# Fitting a Helical Minibinder to Glucokinase Regulatory Protein

A binder for this site on the Klebsiella glucokinase regulatory protein must cover aliphatic and aromatic side chains while accommodating the charged groups around them. Burying nonpolar surface is generally favorable, but stripping water from a charge is costly unless a partner replaces it. The structures here are predictions, and every binding outcome is inferred from them, not measured.

Target sequence: MSSSLTASMQARRHPETTHIDRLATADMLAMLHQDDKQISEAVGACLPDIARLIDIATATISRGGRLVIIGAGASGRTAIEAVSDYSPEGKHALVGLIAGGQTAAMAERETAANNYDLGAFELQSLDFSNRDMLLALTVSGKTPWVWGAMRHAWSLGAPIAVITSSRPARRRSWRISLLLRRPGRRRWRG

Starting binder, 90 residues: MSEEEKEEIKEEIEEVEEELEKTENKELSLEAKAMSTIVDLIMAGYNPENADPEEVKKLEDALVEHLYQLQDEFKIEAYLEYLKEKLENL

The binder meets the target with two helices. Each candidate is compared with the working design, the best variant up to that point.

## 1. V39->M

With V39->M, predicted affinity is lower. The valine, on binder helix 1, rests against target A82, Y86 and L94. Methionine is longer and more flexible and may fit less well, but the variant cannot be placed reliably, so its contacts are unknown.

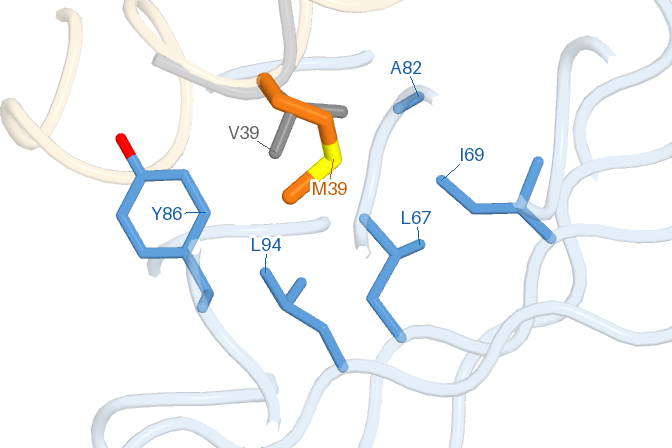
V39->M is overlaid on the earlier pose, with the old side chain gray, the new one orange, and target L67, I69, A82, Y86 and L94 blue. Dashes in these pictures mark polar contacts in a single prediction; the description keeps to bonds found in a majority of the models.

## 2. I42->F

The swap I42->F underperforms in silico. On helix 1, the isoleucine meets target I54, A57 and T58. A rigid ring may be awkward against that helical surface, although no dependable pose is available to support this reading.

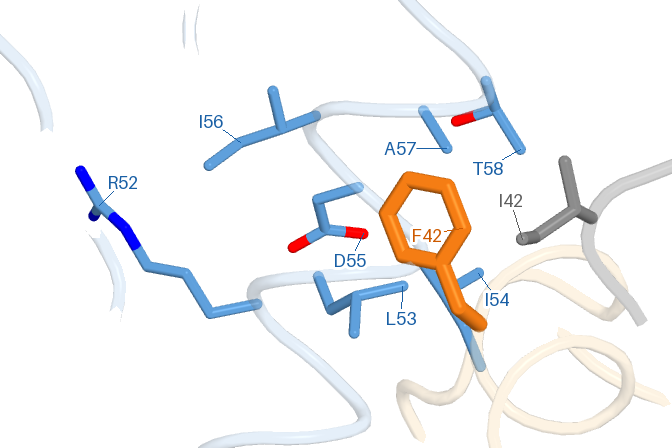
I42->F is superimposed on the earlier pose near target I54, A57 and T58.

## 3. K75->F

A binder carrying K75->F is less likely to bind, by the model. The helix 2 lysine lies against target L32. Phenylalanine removes the charge and adds bulk, but the variant's placement is too uncertain to explain the result. The starting sequence remains the working design.

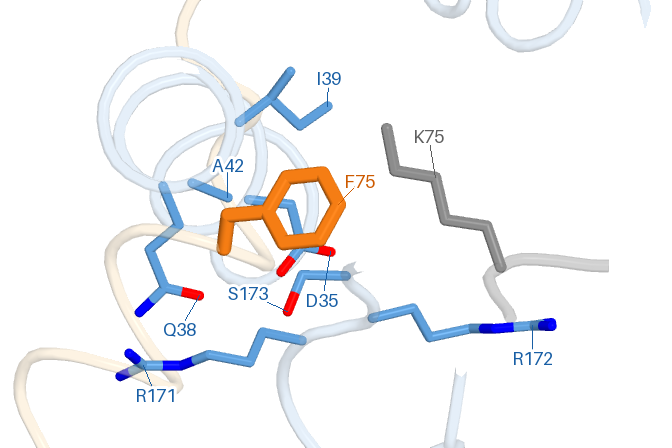
K75->F is laid onto the earlier pose beside target D35, Q38, I39 and R172.

## 4. Y46->V

The modelled interface improves greatly with Y46->V. The helix 1 tyrosine only grazes target I54 and T58, and valine just brushes target I54.

Elsewhere, binder E31 and A32 gain contact with target T78 and E81, respectively, and binder Y68 hydrogen-bonds to target D36, while binder I42 and L67 lose some packing. Removing a bulky, little-used ring may let the helices settle better. This candidate becomes the working design.

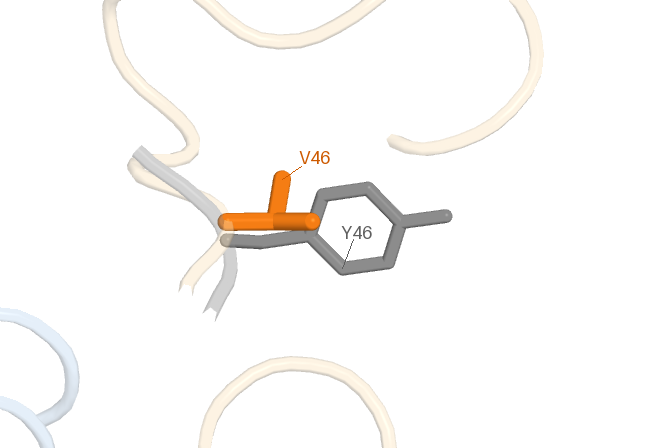
Y46->V is shown with no target residue close enough to draw.

## 5. E27->I + M35->L + Y79->F

Together, E27->I + M35->L + Y79->F outperform the working design in silico. On helix 1, position 27 has no stable target contact before or after, while L35 keeps methionine's packing against target T78, A82 and L137 but not W174. On helix 2, F79 loses the tyrosine's contact with target M9.

The pose shifts, and binder E31 now hydrogen-bonds to target S165 and lies against target W174. No swap can be credited individually, and all three are carried forward.

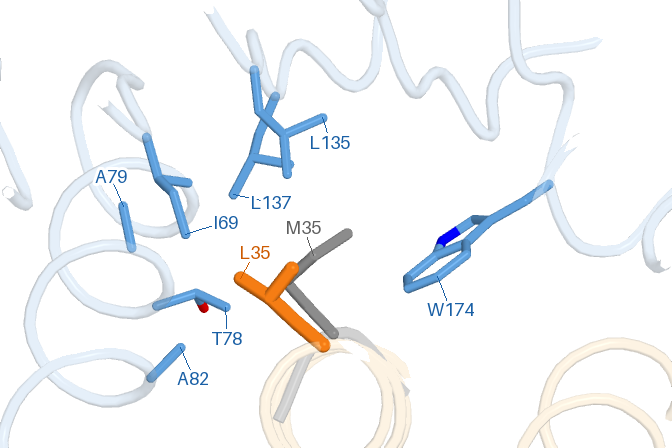
M35->L appears among target T78, A82, L137 and W174.

## 6. A32->M

Predicted affinity is essentially unchanged by A32->M. The helix 1 alanine scarcely reaches target T78 and E81, whereas methionine settles against both in a shifted pose. The added contact may only repay the cost of ordering a flexible chain, and A32 stays.

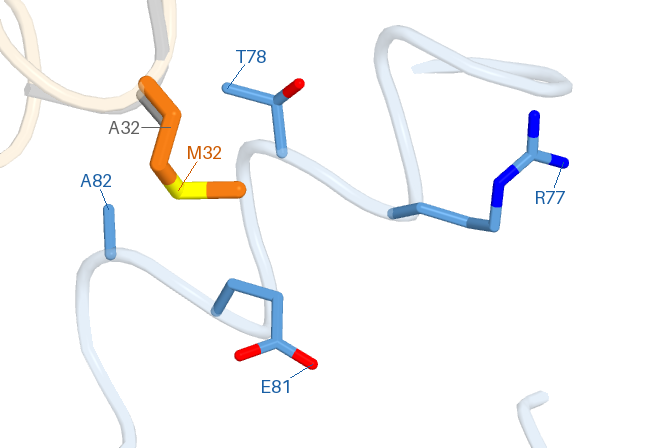
A32->M is shown beside target R77, T78, E81 and A82.

## 7. I42->F + H66->L + E73->Y

Under I42->F + H66->L + E73->Y, the modelled interface deteriorates. Binder F42 reaches target I61, L67 and L94 but gives up target I54 and a backbone hydrogen bond to target T58. On helix 2, L66 trades histidine's hydrogen bond to target S173 for packing against target W174, and Y73 skims target R167 where glutamate had no steady partner.

The binder shifts, and its E31, A34 and I38 all leave target W174. Those losses may outweigh the gains, though the swaps cannot be judged separately.

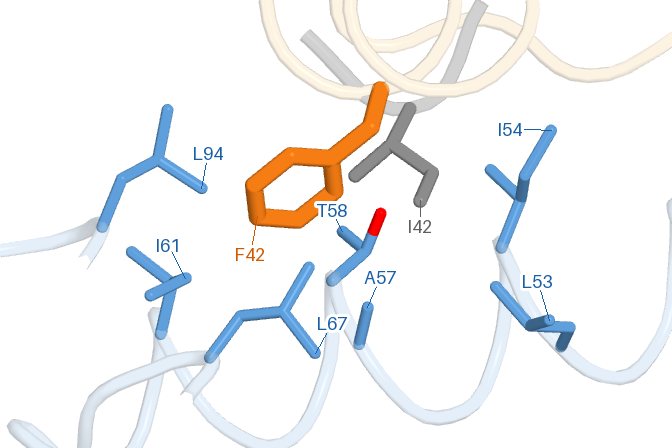
I42->F is drawn with target I54, A57, T58, I61, L67 and L94.

## 8. Q71->F

Predicted affinity is far lower with Q71->F. The helix 2 glutamine lightly touches target M31 and I39, while phenylalanine presses against target D35, I39 and R172. As the pose moves, binder E31 loses target W174, and binder V46 loses target T58 and I61. In this arrangement, accommodating a ring beside charged groups appears to disrupt packing elsewhere.

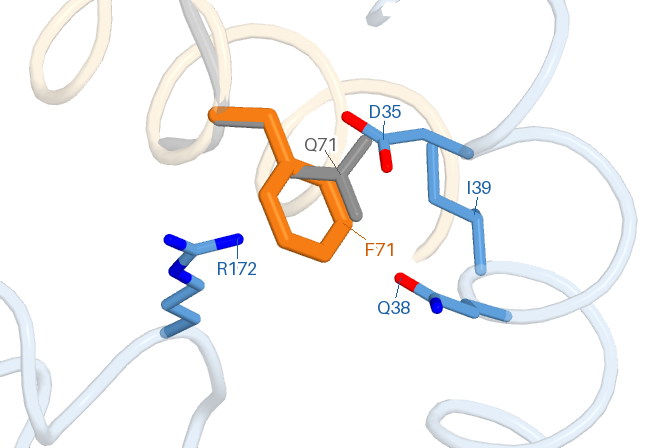
Q71->F is shown near target D35, Q38, I39 and R172, with the old binder laid onto the new pose.

## 9. E73->I

The E73->I candidate is less likely to bind, by the model. Neither side chain holds a steady target contact, so local packing does not explain the result. Farther away, binder I42 and V46 lose interactions with target T58. The acid might offer long-range attraction to target arginines, and it is retained.

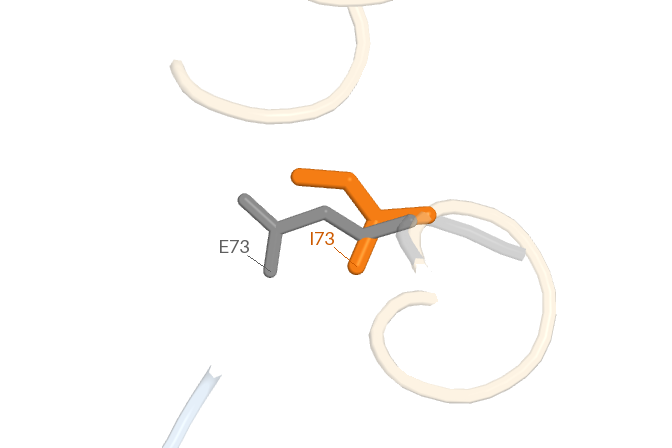
E73->I is shown with the old binder laid onto the new pose and no target residue within drawing distance.

## 10. L70->K + E73->D + E85->K

The combination L70->K + E73->D + E85->K performs about the same in silico. On helix 2, K70 replaces leucine's glancing contact with target R172 and S173 with a hydrogen bond to the backbone of target S165. Binder D73 stays acidic and unpartnered, while K85 loses glutamate's contact with target I20. Gain and loss may cancel, and none of these swaps is kept.

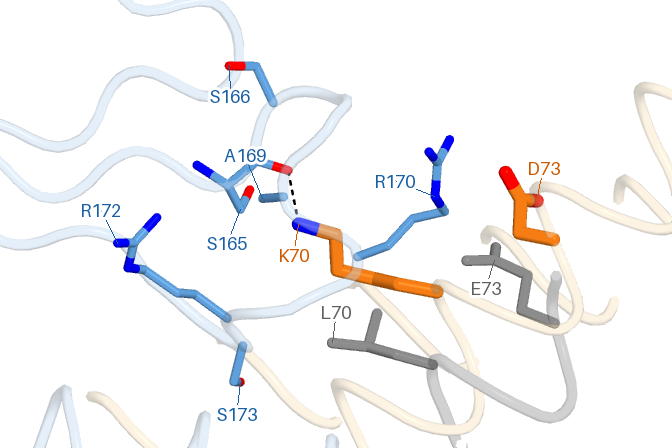
L70->K + E73->D appear with target S165, R170, R172 and S173.

## 11. V39->M

On the current working design, V39->M underperforms in silico. Valine contacts target Y86, while methionine extends to target I69, A82, V83 and L94 as well. Touching more residues need not mean fitting better: both tests of this swap suggest that a compact side chain suits the position.

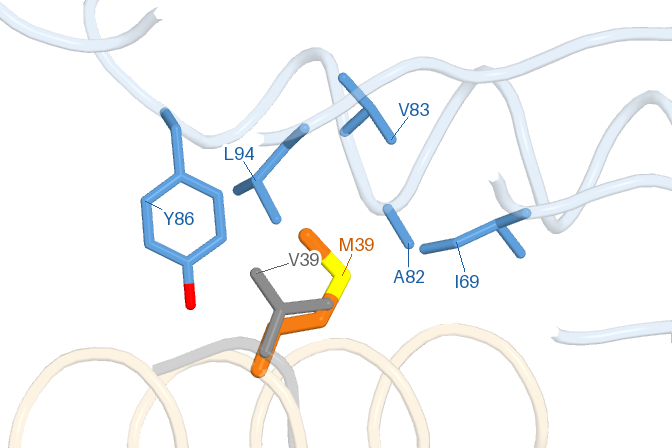
V39->M sits among target I69, A82, V83, Y86 and L94.

## 12. L35->Y + K75->W + F79->D

With L35->Y + K75->W + F79->D, predicted affinity is lower. Binder Y35 keeps target T78 and L137, loses A82, and adds I163 and W174. Binder W75 loses lysine's faint contact with target M31 and L32, and position 79 remains unengaged.

The shifted pose separates binder E31 and I38 from target W174. A large, hydroxyl-bearing ring may suit this mostly nonpolar patch poorly, but its effect is not isolated.

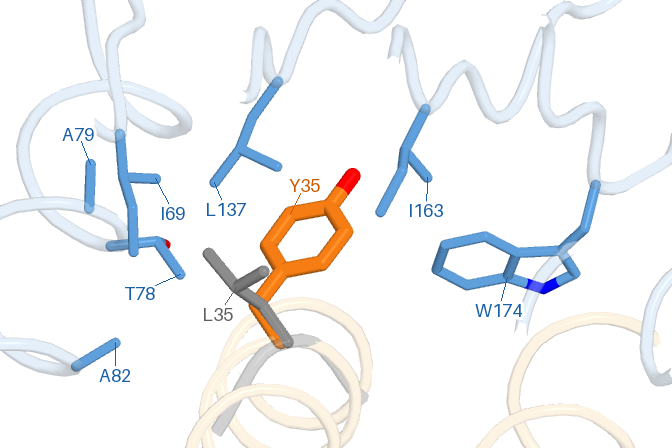
L35->Y is drawn against target T78, A82, L137, I163 and W174.

## 13. D72->K

The swap D72->K makes the design far more likely to bind, by the model. The helix 2 aspartate has no lasting target contact, whereas lysine lies against target I39. The binder repositions, bringing its I9 against target H19 and letting its E12 hydrogen-bond to that histidine. Binder E31 loses its bond to target S165, and binder L63 sheds some packing.

Lysine's methylene chain suits an isoleucine partner, and reversing the charge may also ease repulsion from target D35 and D36. This candidate becomes the working design.

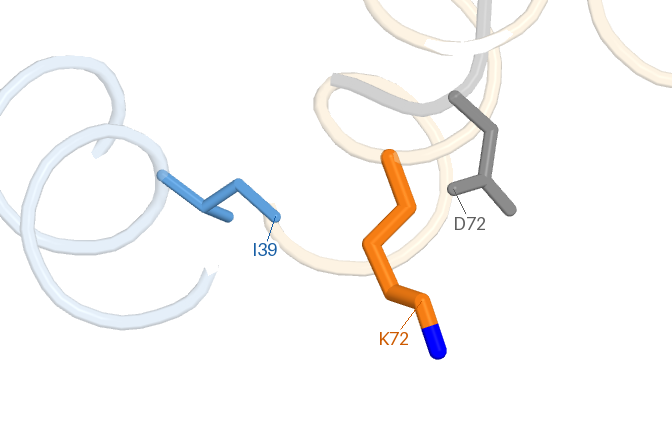
D72->K is shown beside target I39, with the old binder laid onto the new pose.

## 14. Q71->F

In this background, Q71->F leaves predicted affinity about level. Glutamine now contacts target I39, A42 and S173 and hydrogen-bonds to the backbone of target R172. Phenylalanine instead meets target A42, V43, C46 and W174, while binder E31 and A34 lose that tryptophan.

The ring's surroundings are less polar than in candidate 8, which may explain why it is tolerated here. The working design keeps Q71.

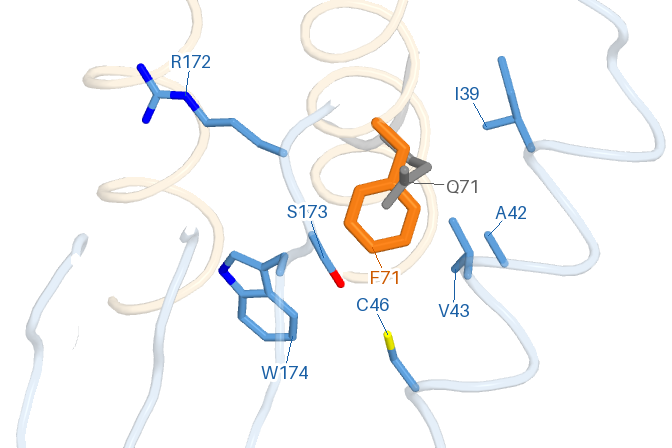
Q71->F appears among target I39, A42, V43, C46 and W174.

## 15. E12->L + Y68->E + E77->Q

The modelled interface is about as good with E12->L + Y68->E + E77->Q. On helix 1, L12 exchanges hydrogen bonds to target H19 and I20 for packing against target M9 and R12. On helix 2, E68 loses the hydrogen bond to target D36 but keeps target I39 and adds V43. Binder Q77 replaces salt bridges to target R167 and R172 with a hydrogen bond to the latter. New packing may offset the polar losses, and the swaps are not carried forward.

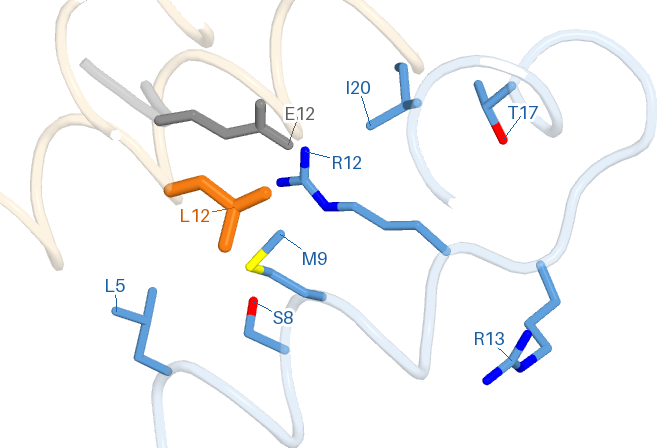
E12->L is shown with target M9, R12, T17 and I20.

## 16. I42->S

The modelled interface deteriorates with I42->S. Serine touches and hydrogen-bonds to target T58 but lacks isoleucine's packing against target I54 and A57. The pose shifts, and binder L35 loses target T78 and A82. Taken with the phenylalanine variants, this suggests that position 42 needs a nonpolar side chain of intermediate size.

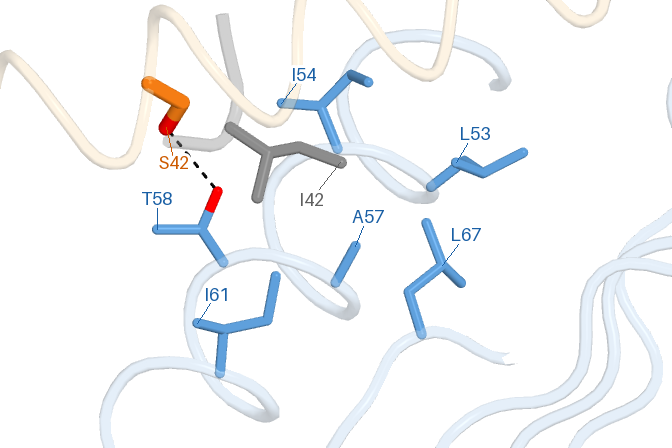
I42->S is drawn beside target I54, A57, T58 and I61.

## What the target asks of a binder

The best design overall is candidate 13, which carries E27->I + M35->L + Y46->V + D72->K + Y79->F. It far outperforms the start in silico, and its interface is predicted with confidence.

Final sequence: MSEEEKEEIKEEIEEVEEELEKTENKILSLEAKALSTIVDLIMAGVNPENADPEEVKKLEDALVEHLYQLQKEFKIEAFLEYLKEKLENL

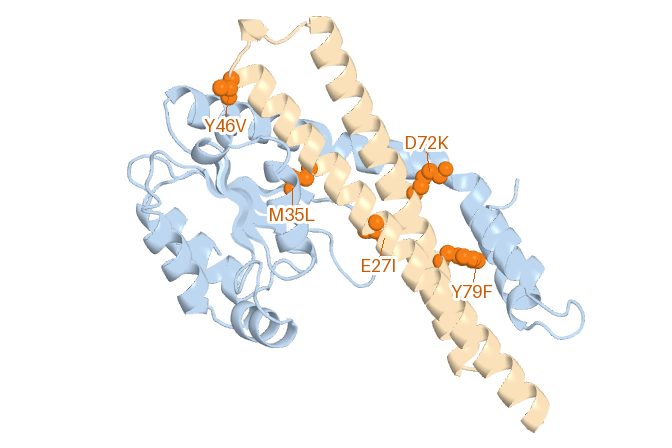
The whole final complex shows the target in pale blue and the binder in pale orange, with side chains that differ from the start as orange spheres.

The predictions favor an aliphatic core on binder helix 1. L35 covers target T78, A82 and L137, while I38 meets target I50, I54 and W174. Binder V39 and M43 rest against target Y86 and L94, and binder I42 and a compact V46 follow the target helix from I54 to I61.

On helix 2, they favor mixed chemistry: nonpolar L67, L70 and F74 against target W174, lysine at 72 against target I39, and aromatic F79 against target M28 and M31. Around the rim, binder E19, E77 and E85 pair with target arginines, and binder E12 hydrogen-bonds to target H19, although some of these polar contacts appear replaceable.

The predictions disfavor methionine at binder position 39, phenylalanine or serine at 42, tyrosine at 46, isoleucine at 73 and phenylalanine at 75. Phenylalanine at 71 is neutral at best. Across the series, they favor side chains that let both helices sit well over those that merely add local contact.